The target was a DUF4926 domain-containing protein from Cytophagia. The site lay mostly on its β-strands and an adjoining loop rich in acidic residues, and the binder was an antibody Fv. Every structure and outcome described here was computed, and none rests on a binding measurement.

Target sequence: MFGLFKKKKKEEGPRQILDINGMPIEVGGKVKALRYDLGVCTVELEGKEYFYVSDESGQKVSFTKFFDAATKNQKVEVV

Starting antibody: VH: EVQLVESGGGLVQPGGSLRLSCAASGFTFSSYRMVWVRQAPGKGLEWVAFISWSGKYKYYADTMKGRFTISRDNSKNTLYLQMNSLRAEDTAVYYCTRDLSGTNLLDVWGQGTLVTVSS VL: DIQMTQSPSSLSASVGDRVTITCSASSSVSSLYWYQQKPGKSPKPWIYRATNLVSGVPSRFSGSGSGTDFTLTISSLQPEDFATYYCQHYHSFIRTFGQGTKVEIK

Computed backbone of the complex, before any changes:
């Protein structure tokens, strides 16, 4: 049934961005970065762009640098 | 029991300096990020500074940059705030608080120490 | 620089009333927190990441919102809820507090 038609447009965004294990990544949530030696990061939004920000150093790396071609998910682990 | 106890507050003239200390107990101090927050009398909360668990990374509110220095001594379980070039608007209760990195929540607060900068 | 504006600045309500406090950001917020402070006391952590109650916070409290608009709601105000409530934005180690909302019991 098709209540989906209207709601999909309102819910457009980075929903269903998944970690390496298929777990949803939440803005303001925590992930362990599997690249760039960042350790545990906070997921942050700046405008329409998403970033992993190291909890220790504040080093910030875009979601676009974490795409894993094999899984089509983010190369991070939700913690 | 987890505790944070600030000390070193007092009366100082404009242009003066003061060093605040925060003694931590009841937890592994070297595993936690730490923050200073201040509150002017009758006013709201204002973030002052952040320090990582190792002491390697430090961040400051723009208005404090260049005048305040956050530091820590993990062997003494103590956090510090060196305040230089003090102004009347720096008059506040200064709180030491623990930054719980799993949530970024300021989960434990001391009772605060009053700094009065009076011309 | 993000600015956090709370509404109202103060309110008076009766025991049992539903109370809603709003926090509005000048731009979209990734992480939003709430703190309770009673007169003469240090702030207490209350709500983290907009909706999660800190352990020990009574279930009559709730948080909601996303983007630029957030609320803290007390479903049935109790005498011990007299306090000032601060929202707080977190972004890349920078913390910005709202100006506070003072809740008074009639």
């Amino acid at each position: 049934m098709f209540g989906l038609f209207k709601k999909k447009k309102k819910e457009e965004g980075p929903r269903q961005i998944l970690d390496i294990n298929g777990m949803p990544i939440e803005v303001g949530g925590k992930v362990k970065a599997l690249r760039y030696d960042l350790g545990v990061c906070t997921v942050e939004l700046e405008g329409k762009e998403y970033f992993y920000v190291s909890d220790e150093s504040g080093q910030k790396v875009s979601f676009t640098k974490f795409f894993d071609a094999a899984t089509k998910n983010q190369k991070v682990e939700v913690v | 029991e987890v505790q944070l106890v600030e000390s070193g507050g007092g009366l100082v003239q404009p242009g003066g300096s003061l060093r605040l200390s925060c003694a931590a107990s009841g937890f592994t101090f070297s595993s936690y990020r730490m923050v200073w927050v201040r509150q002017a009398p009758g006013k709201g909360l204002e973030w002052v500074a952040f320090i990582s668990w190792s002491g390697k990374y430090k961040y400051y509110a723009d208005t404090m940059k260049g005048r305040f220095t956050i530091s820590r001594d993990n062997s003494k379980n103590t956090l510090y705030l060196q305040m230089n070039s003090l102004r009347a608007e720096d008059t506040a209760v200064y709180y030491c608080t623990r930054d719980l990195s799993g949530t970024n929540l300021l989960d434990v607060w001391g009772q605060g120490t009053l700094v009065t900068v009076s011309s | 620089d993000i600015q956090m504006t709370q509404s109202p600045s103060s309110l008076s309500a009766s025991v049992g009333d539903r109370v809603t406090i709003t926090c509005s950001a000048s731009s979209s917020v990734s992480s939003l927190y709430w703190y309770q402070q009673k007169p003469g006391k240090s702030p207490k952590p209350w709500i983290y990441r907009a909706t999660n109650l800190v352990s020990g916070v009574p279930s009559r409290f709730s948080g909601s919102g996303s983007g630029t608009d957030f609320t803290l709601t007390i479903s049935s105000l109790q005498p011990e809820d007299f306090a000032t409530y601060y929202c707080q934005h977190y972004h890349s180690f920078i913390r910005t507090f709202g100006q506070g909302t003072k809740v008074e019991i009639k």

Residues are numbered sequentially along each chain, without an antibody numbering scheme. Antibody residues are marked heavy-chain or light-chain, and the rest belong to the target. At the start, heavy-chain CDR-H1 and CDR-H2 met the Asp55–Ser57 loop, CDR-H3 reached Lys30 and Thr42, and light-chain CDR-L3 spanned Glu44, Glu46 and the same loop. The starting antibody was the first running best.

The first candidate, heavy-chain Tyr57→Asp with light-chain Arg49→Gly/Phe93→Leu, was expected to be a far weaker binder and was set aside. The original side chains had rested against Glu56 and Ser57, against Gly28, and against the Asp55 loop, respectively. No reliable complex emerged, though an aspartate beside Glu56 would plausibly be repelled.

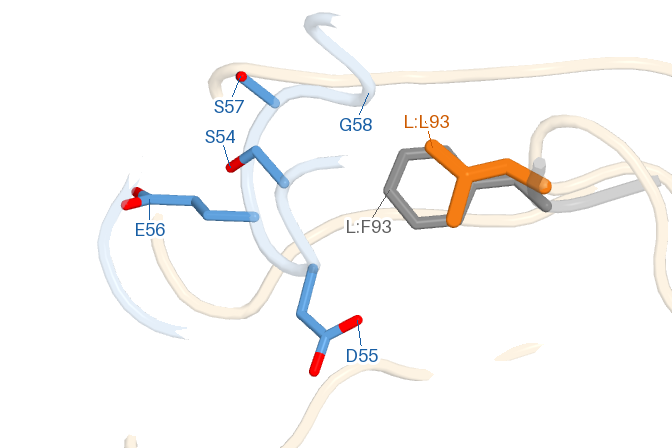
Light-chain Phe93→Leu overlaid on the earlier pose near Asp55–Gly58, with the old side chain gray, the new one orange and target residues blue. Dashes in these pictures mark polar contacts in a single prediction; the description keeps to bonds found in a majority of the models.

Heavy-chain Tyr59→Phe with light-chain Ser92→Thr was predicted to bind more strongly and became the running best. In CDR-H2, removing the hydroxyl cost a hydrogen bond to the Ser57 backbone. In CDR-L3, threonine kept serine's hydrogen bonds to Glu44 and added contact with Val53, presumably through its methyl group, which may have outweighed the loss.

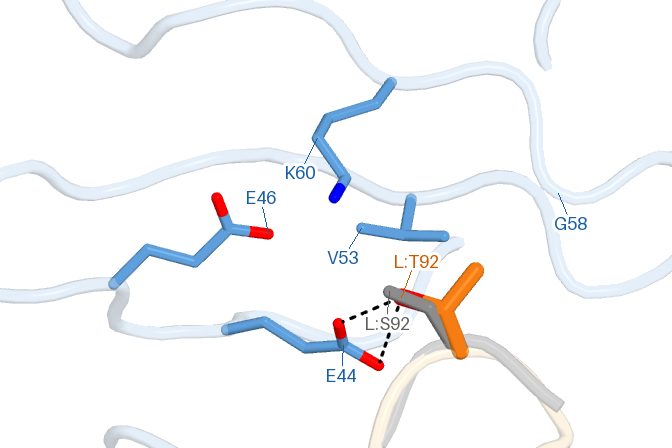
Light-chain Ser92→Thr beside Glu44, Val53 and Lys60.

Heavy-chain Ser54→Arg/Ser101→Phe/Thr103→Ser was much less likely to bind, by the model, and could not be placed with confidence. Heavy-chain Ser101 had hydrogen-bonded to Lys30 through its backbone, while the other two only grazed Glu56 and Lys30. Bulky replacements for the serines may have obstructed this close approach.

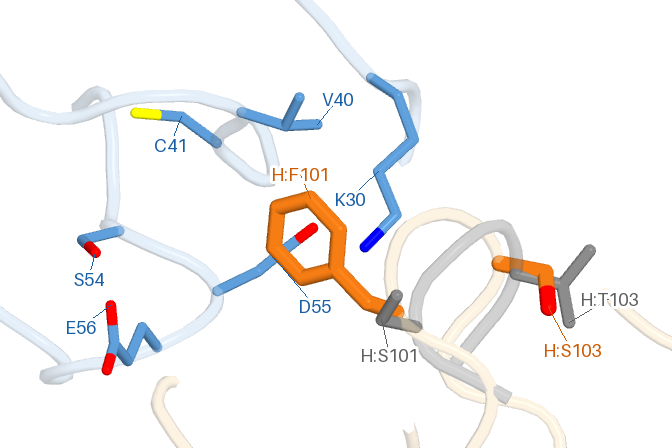
Heavy-chain Ser101→Phe/Thr103→Ser overlaid on the earlier pose near Lys30 and Asp55.

With heavy-chain Trp53→Lys/Tyr57→Gln and light-chain Ser30→Arg, predicted binding fell sharply. The CDR-H2 rings had covered Asp55, Glu56 and Ser57, and the CDR-L1 serine had bonded to the Leu45 backbone. No dependable pose remained, suggesting that added positive charge could not replace these fitted contacts, even on an acidic surface.

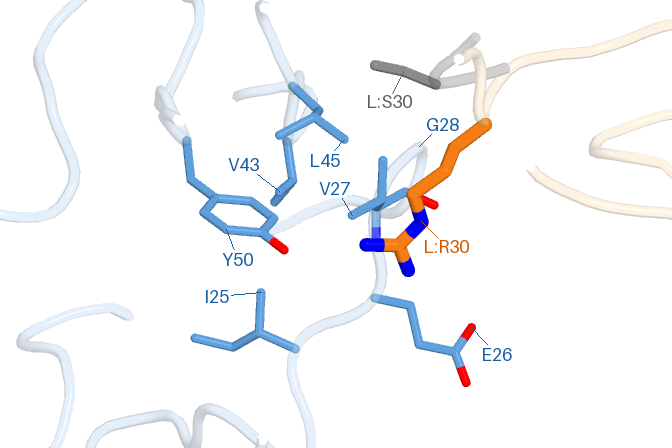
Light-chain Ser30→Arg overlaid on the earlier pose near Val27 and Leu45.

Heavy-chain Gly102→Asp with light-chain Val29→Asn/Phe93→Ile was also expected to be a much weaker binder, with an uncertain pose. Of the three original residues, only the phenylalanine had made substantial contact, along Asp55–Gly58. A β-branched isoleucine might fit there poorly, although the other mutations could equally have disturbed their loops.

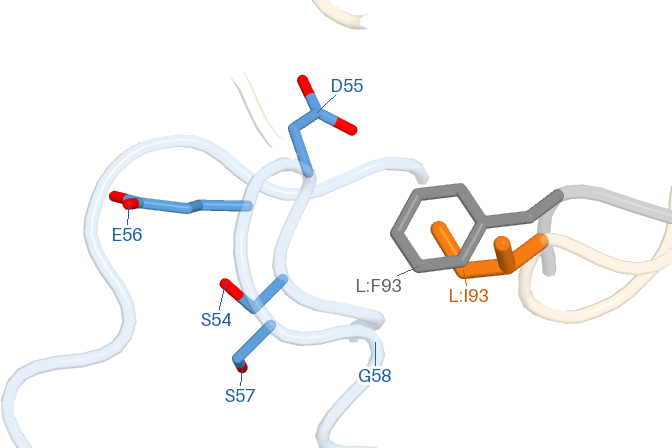
Light-chain Phe93→Ile beside Asp55–Gly58.

Heavy-chain Tyr57→Phe/Phe59→Tyr/Gly102→Arg gave a stronger predicted binder and was carried forward as the running best. Heavy-chain Phe57 still lay against Glu56 and Ser57, so that contact needed no hydroxyl, and the restored heavy-chain Tyr59 regained its bond to the Ser57 backbone. The new arginine only brushed Lys30, while heavy-chain Arg33 now sat near that like charge. The recovered hydrogen bond was the most evident gain, but it was not tested alone.

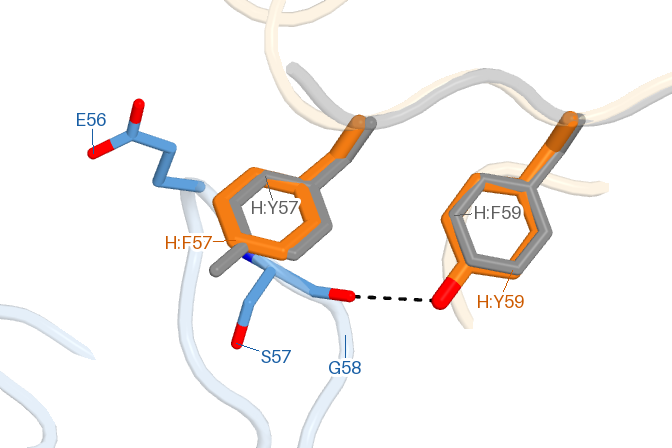
Heavy-chain Tyr57→Phe/Phe59→Tyr beside Glu56, Ser57 and Gly58.

The model rated heavy-chain Ser101→Gly/Thr103→Ser less likely to bind. Glycine preserved the backbone bond to Lys30, and heavy-chain Ser52 gained a bond to Glu56. However, light-chain Ser30 lost its bond to Leu45 and light-chain Phe93 its contact with Glu56. A more flexible CDR-H3 may have let the whole antibody shift.

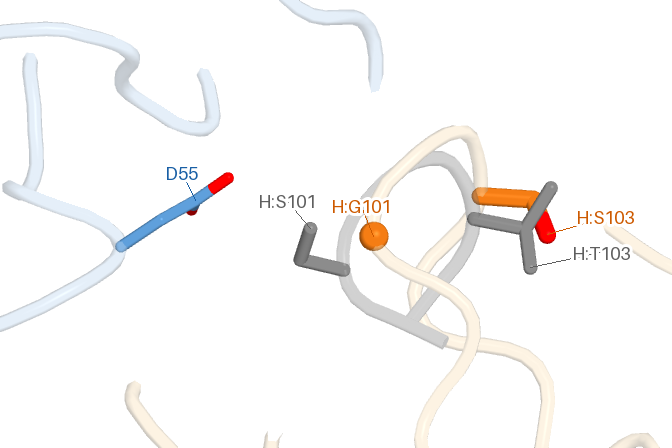
Heavy-chain Ser101→Gly/Thr103→Ser near Asp55.

Heavy-chain Tyr59→Ser/Arg102→Trp with light-chain Ser30→Phe was expected to be a weaker binder. The tryptophan reached Val79, the phenylalanine settled against Val27 and Leu45, and heavy-chain Arg33 no longer crowded Lys30. Yet the hydrogen bonds to the Ser57 and Leu45 backbones disappeared, and the new hydrophobic contacts apparently did not repay them.

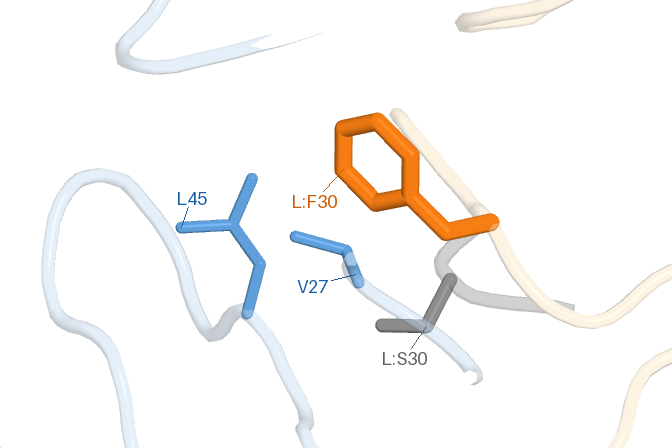
Light-chain Ser30→Phe beside Val27 and Leu45, with the earlier antibody overlaid on the new pose.

Heavy-chain Ser52→Asp/Ser54→Asn made binding far less likely, by the model. Both CDR-H2 serines had met Glu56, the first by packing and the second by a hydrogen bond. The candidate found no convincing pose, perhaps because it set one carboxylate against another in a tight space.

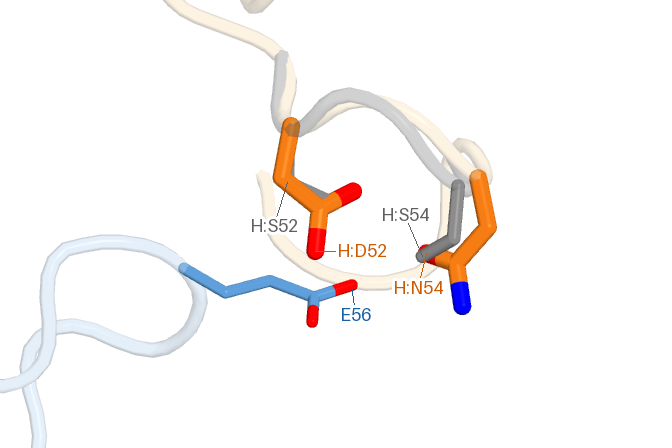
Heavy-chain Ser52→Asp/Ser54→Asn overlaid on the earlier pose at Glu56.

A much weaker binder was predicted from heavy-chain Ser54→Arg/Tyr59→Trp with light-chain Phe93→Tyr. All three mutations enlarged residues facing the Asp55–Gly58 loop, and the first two removed hydroxyls bonded to Glu56 and Ser57. Crowding was a reasonable inference, though no trustworthy structure was available to confirm it.

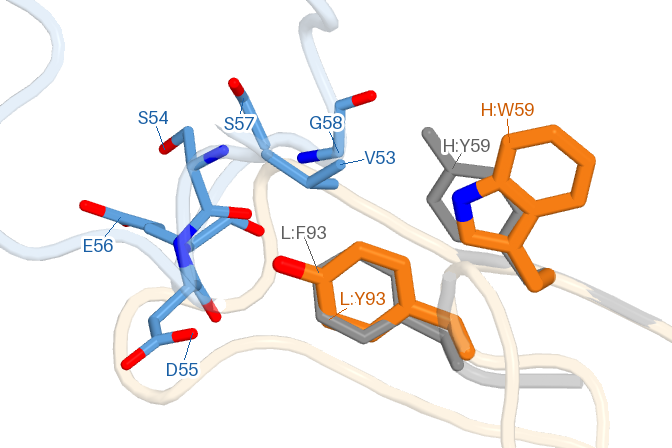
Light-chain Phe93→Tyr and heavy-chain Tyr59→Trp overlaid on the earlier pose along Val53–Gly58.

Heavy-chain Arg33→Tyr/Phe57→Lys/Ser101→Gln was far less likely to bind in the model, which left its placement unresolved. Despite its nearness to Lys30, the CDR-H1 arginine had held Asp55 by a salt bridge and a backbone hydrogen bond. Tyrosine could not supply that charge, and the candidate also gave up the ring against Glu56 and Ser57.

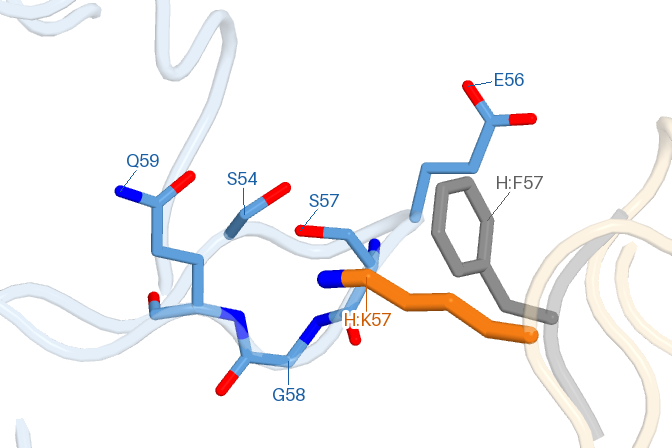
Heavy-chain Phe57→Lys overlaid on the earlier pose near Glu56 and Ser57.

Predicted affinity dropped steeply with heavy-chain Ser54→Arg/Ser101→Arg/Arg102→Lys, and no firm pose was found. The serines had bonded to Glu56 and Lys30, whereas the original arginine had little contact to lose. An added cation near Lys30 may have been repelled. Heavy-chain Arg54 had now appeared repeatedly in much weaker candidates, though never alone.

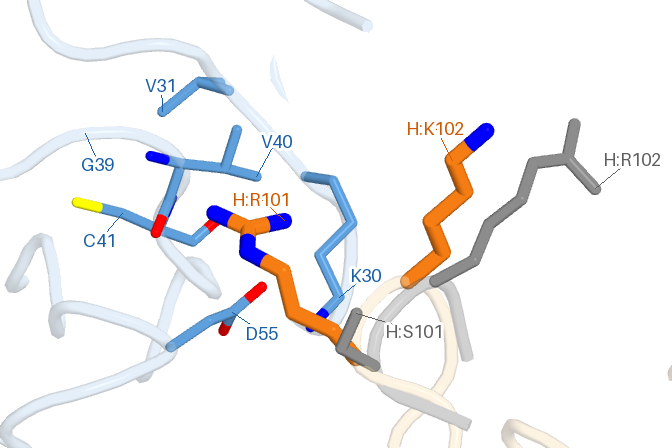
Heavy-chain Ser101→Arg/Arg102→Lys overlaid on the earlier pose near Lys30 and Asp55.

Heavy-chain Phe57→Tyr with light-chain Thr92→Ser/Phe93→His was expected to bind more weakly. The tyrosine kept the ring's contacts, and heavy-chain Ser52 gained a bond to Glu56. Light-chain Ser92 retained the bonds to Glu44 and Lys60 but lost contact with Val53 and Gly58. Histidine bonded to the Ser54 backbone, yet packed only against Asp55 where phenylalanine had covered the loop. Thinner nonpolar contact in CDR-L3 may explain the decline.

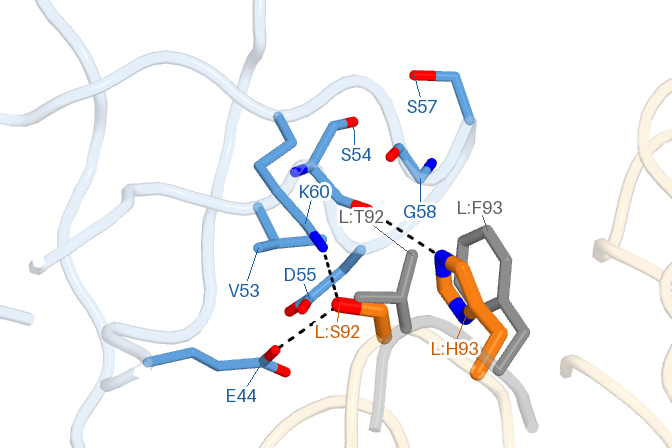
Light-chain Thr92→Ser/Phe93→His among Glu44, Ser54, Asp55 and Lys60.

By the model, heavy-chain Tyr59→Val/Arg102→Phe with light-chain Ser30→Thr was much less likely to bind. Valine could not reproduce the tyrosine's bond to Ser57, and threonine added a branch where serine had met the Leu45 backbone. Without a credible complex, these effects could not be separated from that of the new CDR-H3 ring.

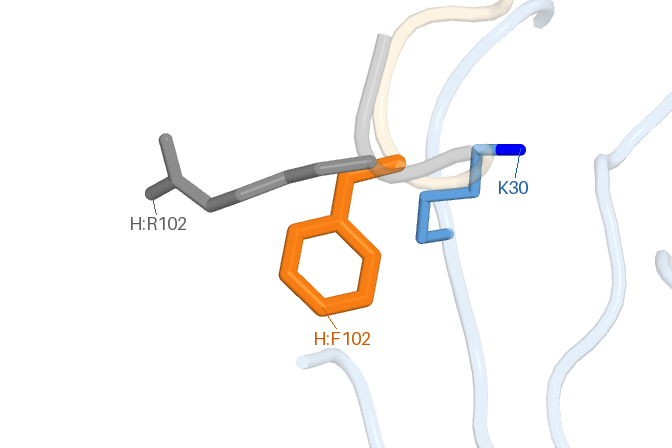
Heavy-chain Arg102→Phe overlaid on the earlier pose near Lys30.

Heavy-chain Ser52→Tyr/Ser101→Glu was expected to be a far weaker binder and had no settled pose. Tyrosine may have been too large for the serine's place against Glu56. Glutamate might have paired with Lys30, but the serine had bonded to that residue through its backbone, and a longer acidic side chain also risked approaching Asp55.

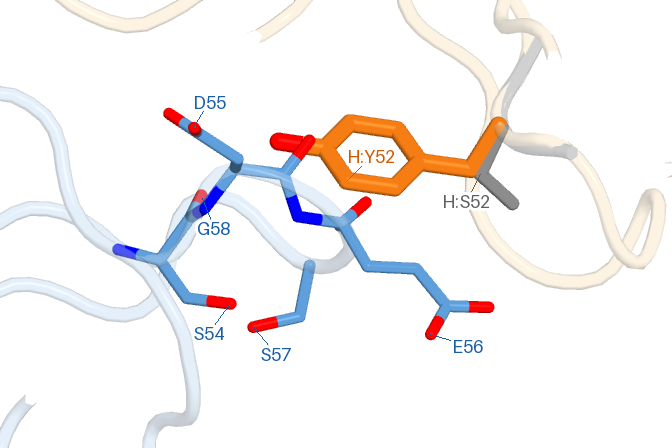
Heavy-chain Ser52→Tyr overlaid on the earlier pose near Asp55–Ser57.

Heavy-chain Ser52→Ala with light-chain Ser30→Ala/Phe93→Tyr greatly lowered the predicted likelihood of binding. Hydroxyls were removed beside Glu56 and Leu45, and another was added to the ring lying along Asp55–Gly58. The resulting pose was too uncertain to show why such small changes mattered so much.

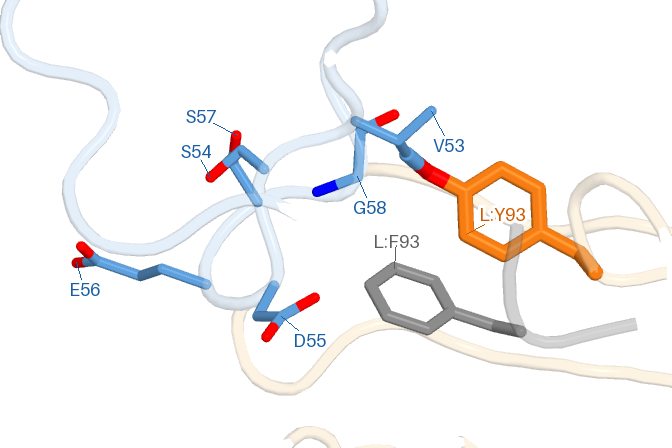
Light-chain Phe93→Tyr beside Asp55–Gly58.

Heavy-chain Asn104→Asp with light-chain Thr92→Ser/Phe93→Leu was expected to be a stronger binder and became the running best. In CDR-H3, aspartate exchanged hydrogen bonds with Lys30 and Thr42 for a salt bridge to Lys30, although it lay near the like-charged Asp55. Light-chain Ser92 kept its bonds to Glu44 and Lys60, the leucine touched Asp55 and Gly58, and heavy-chain Ser52 gained a bond to Glu56. CDR-L3 packing shrank, and both light-chain mutations had appeared in weaker candidates, so the salt bridge was a plausible but unproven source of the gain.

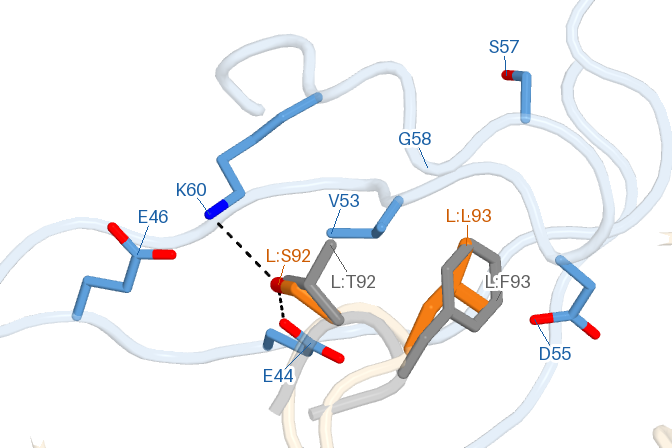
Light-chain Thr92→Ser/Phe93→Leu among Glu44, Asp55, Gly58 and Lys60.

Heavy-chain Tyr59→Arg/Ser101→Asp with light-chain Leu93→Phe was much less likely to bind, by the model, and yielded no reliable complex. Phenylalanine had been accommodated earlier, so suspicion fell on the heavy chain. There the tyrosine that bonded to Ser57 was lost, and another carboxylate was placed near heavy-chain Asp104 and the target's Asp55.

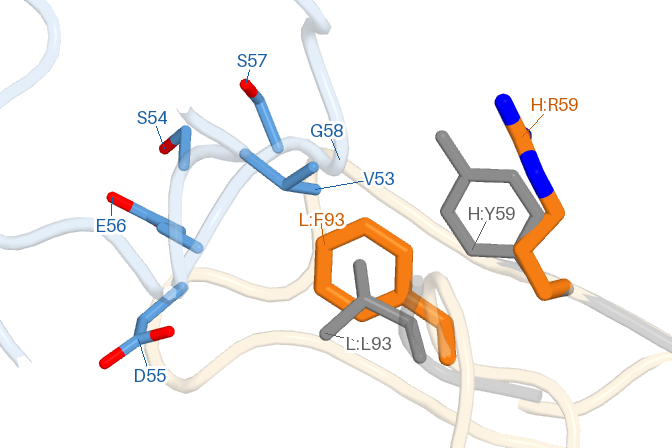
Light-chain Leu93→Phe and heavy-chain Tyr59→Arg overlaid on the earlier pose along Val53–Gly58.

The best design overall differed from the start by heavy-chain Tyr57→Phe/Gly102→Arg/Asn104→Asp and light-chain Phe93→Leu. It was expected to be a far stronger binder than the starting antibody, although its modelled interface was only moderately certain.

Final antibody: VH: EVQLVESGGGLVQPGGSLRLSCAASGFTFSSYRMVWVRQAPGKGLEWVAFISWSGKFKYYADTMKGRFTISRDNSKNTLYLQMNSLRAEDTAVYYCTRDLSRTDLLDVWGQGTLVTVSS VL: DIQMTQSPSSLSASVGDRVTITCSASSSVSSLYWYQQKPGKSPKPWIYRATNLVSGVPSRFSGSGSGTDFTLTISSLQPEDFATYYCQHYHSLIRTFGQGTKVEIK

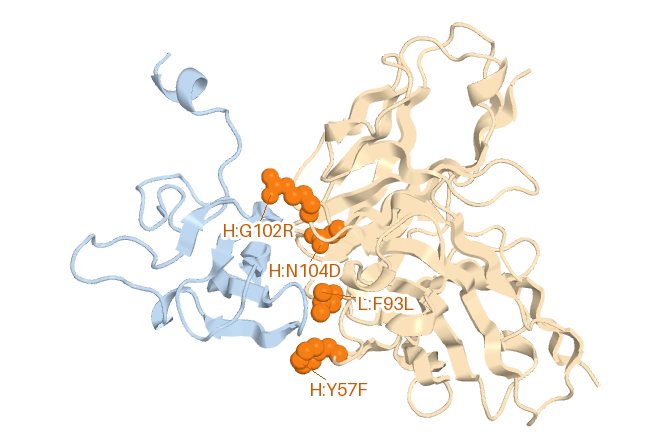
The whole final complex, with the target pale blue, the antibody pale orange and side chains that differ from the start as orange spheres.

Taken together, the predictions favored a close fit around the Asp55–Gly58 loop. That meant heavy-chain Arg33 at Asp55, small hydroxyl side chains at heavy-chain 52 and 54 for Glu56, aromatic rings at heavy-chain 53 and 57, and heavy-chain Tyr59 reaching the Ser57 backbone. At Lys30 they favored heavy-chain Ser101 with an aspartate at heavy-chain 104. On the light chain, the best design kept His91 against Glu44 and Glu46 and Arg49 at the Gly28 backbone. Serine or threonine suited light-chain 92, beside Glu44 and Lys60, and leucine or phenylalanine suited light-chain 93.

The predictions disfavored replacing heavy-chain Ser52, Ser54 or Ser101, especially with bulky or charged residues, as well as replacing light-chain Ser30, removing the CDR-H2 rings or putting polar rings at light-chain 93. Because mutations always came in groups, these preferences remained inferences about individual positions.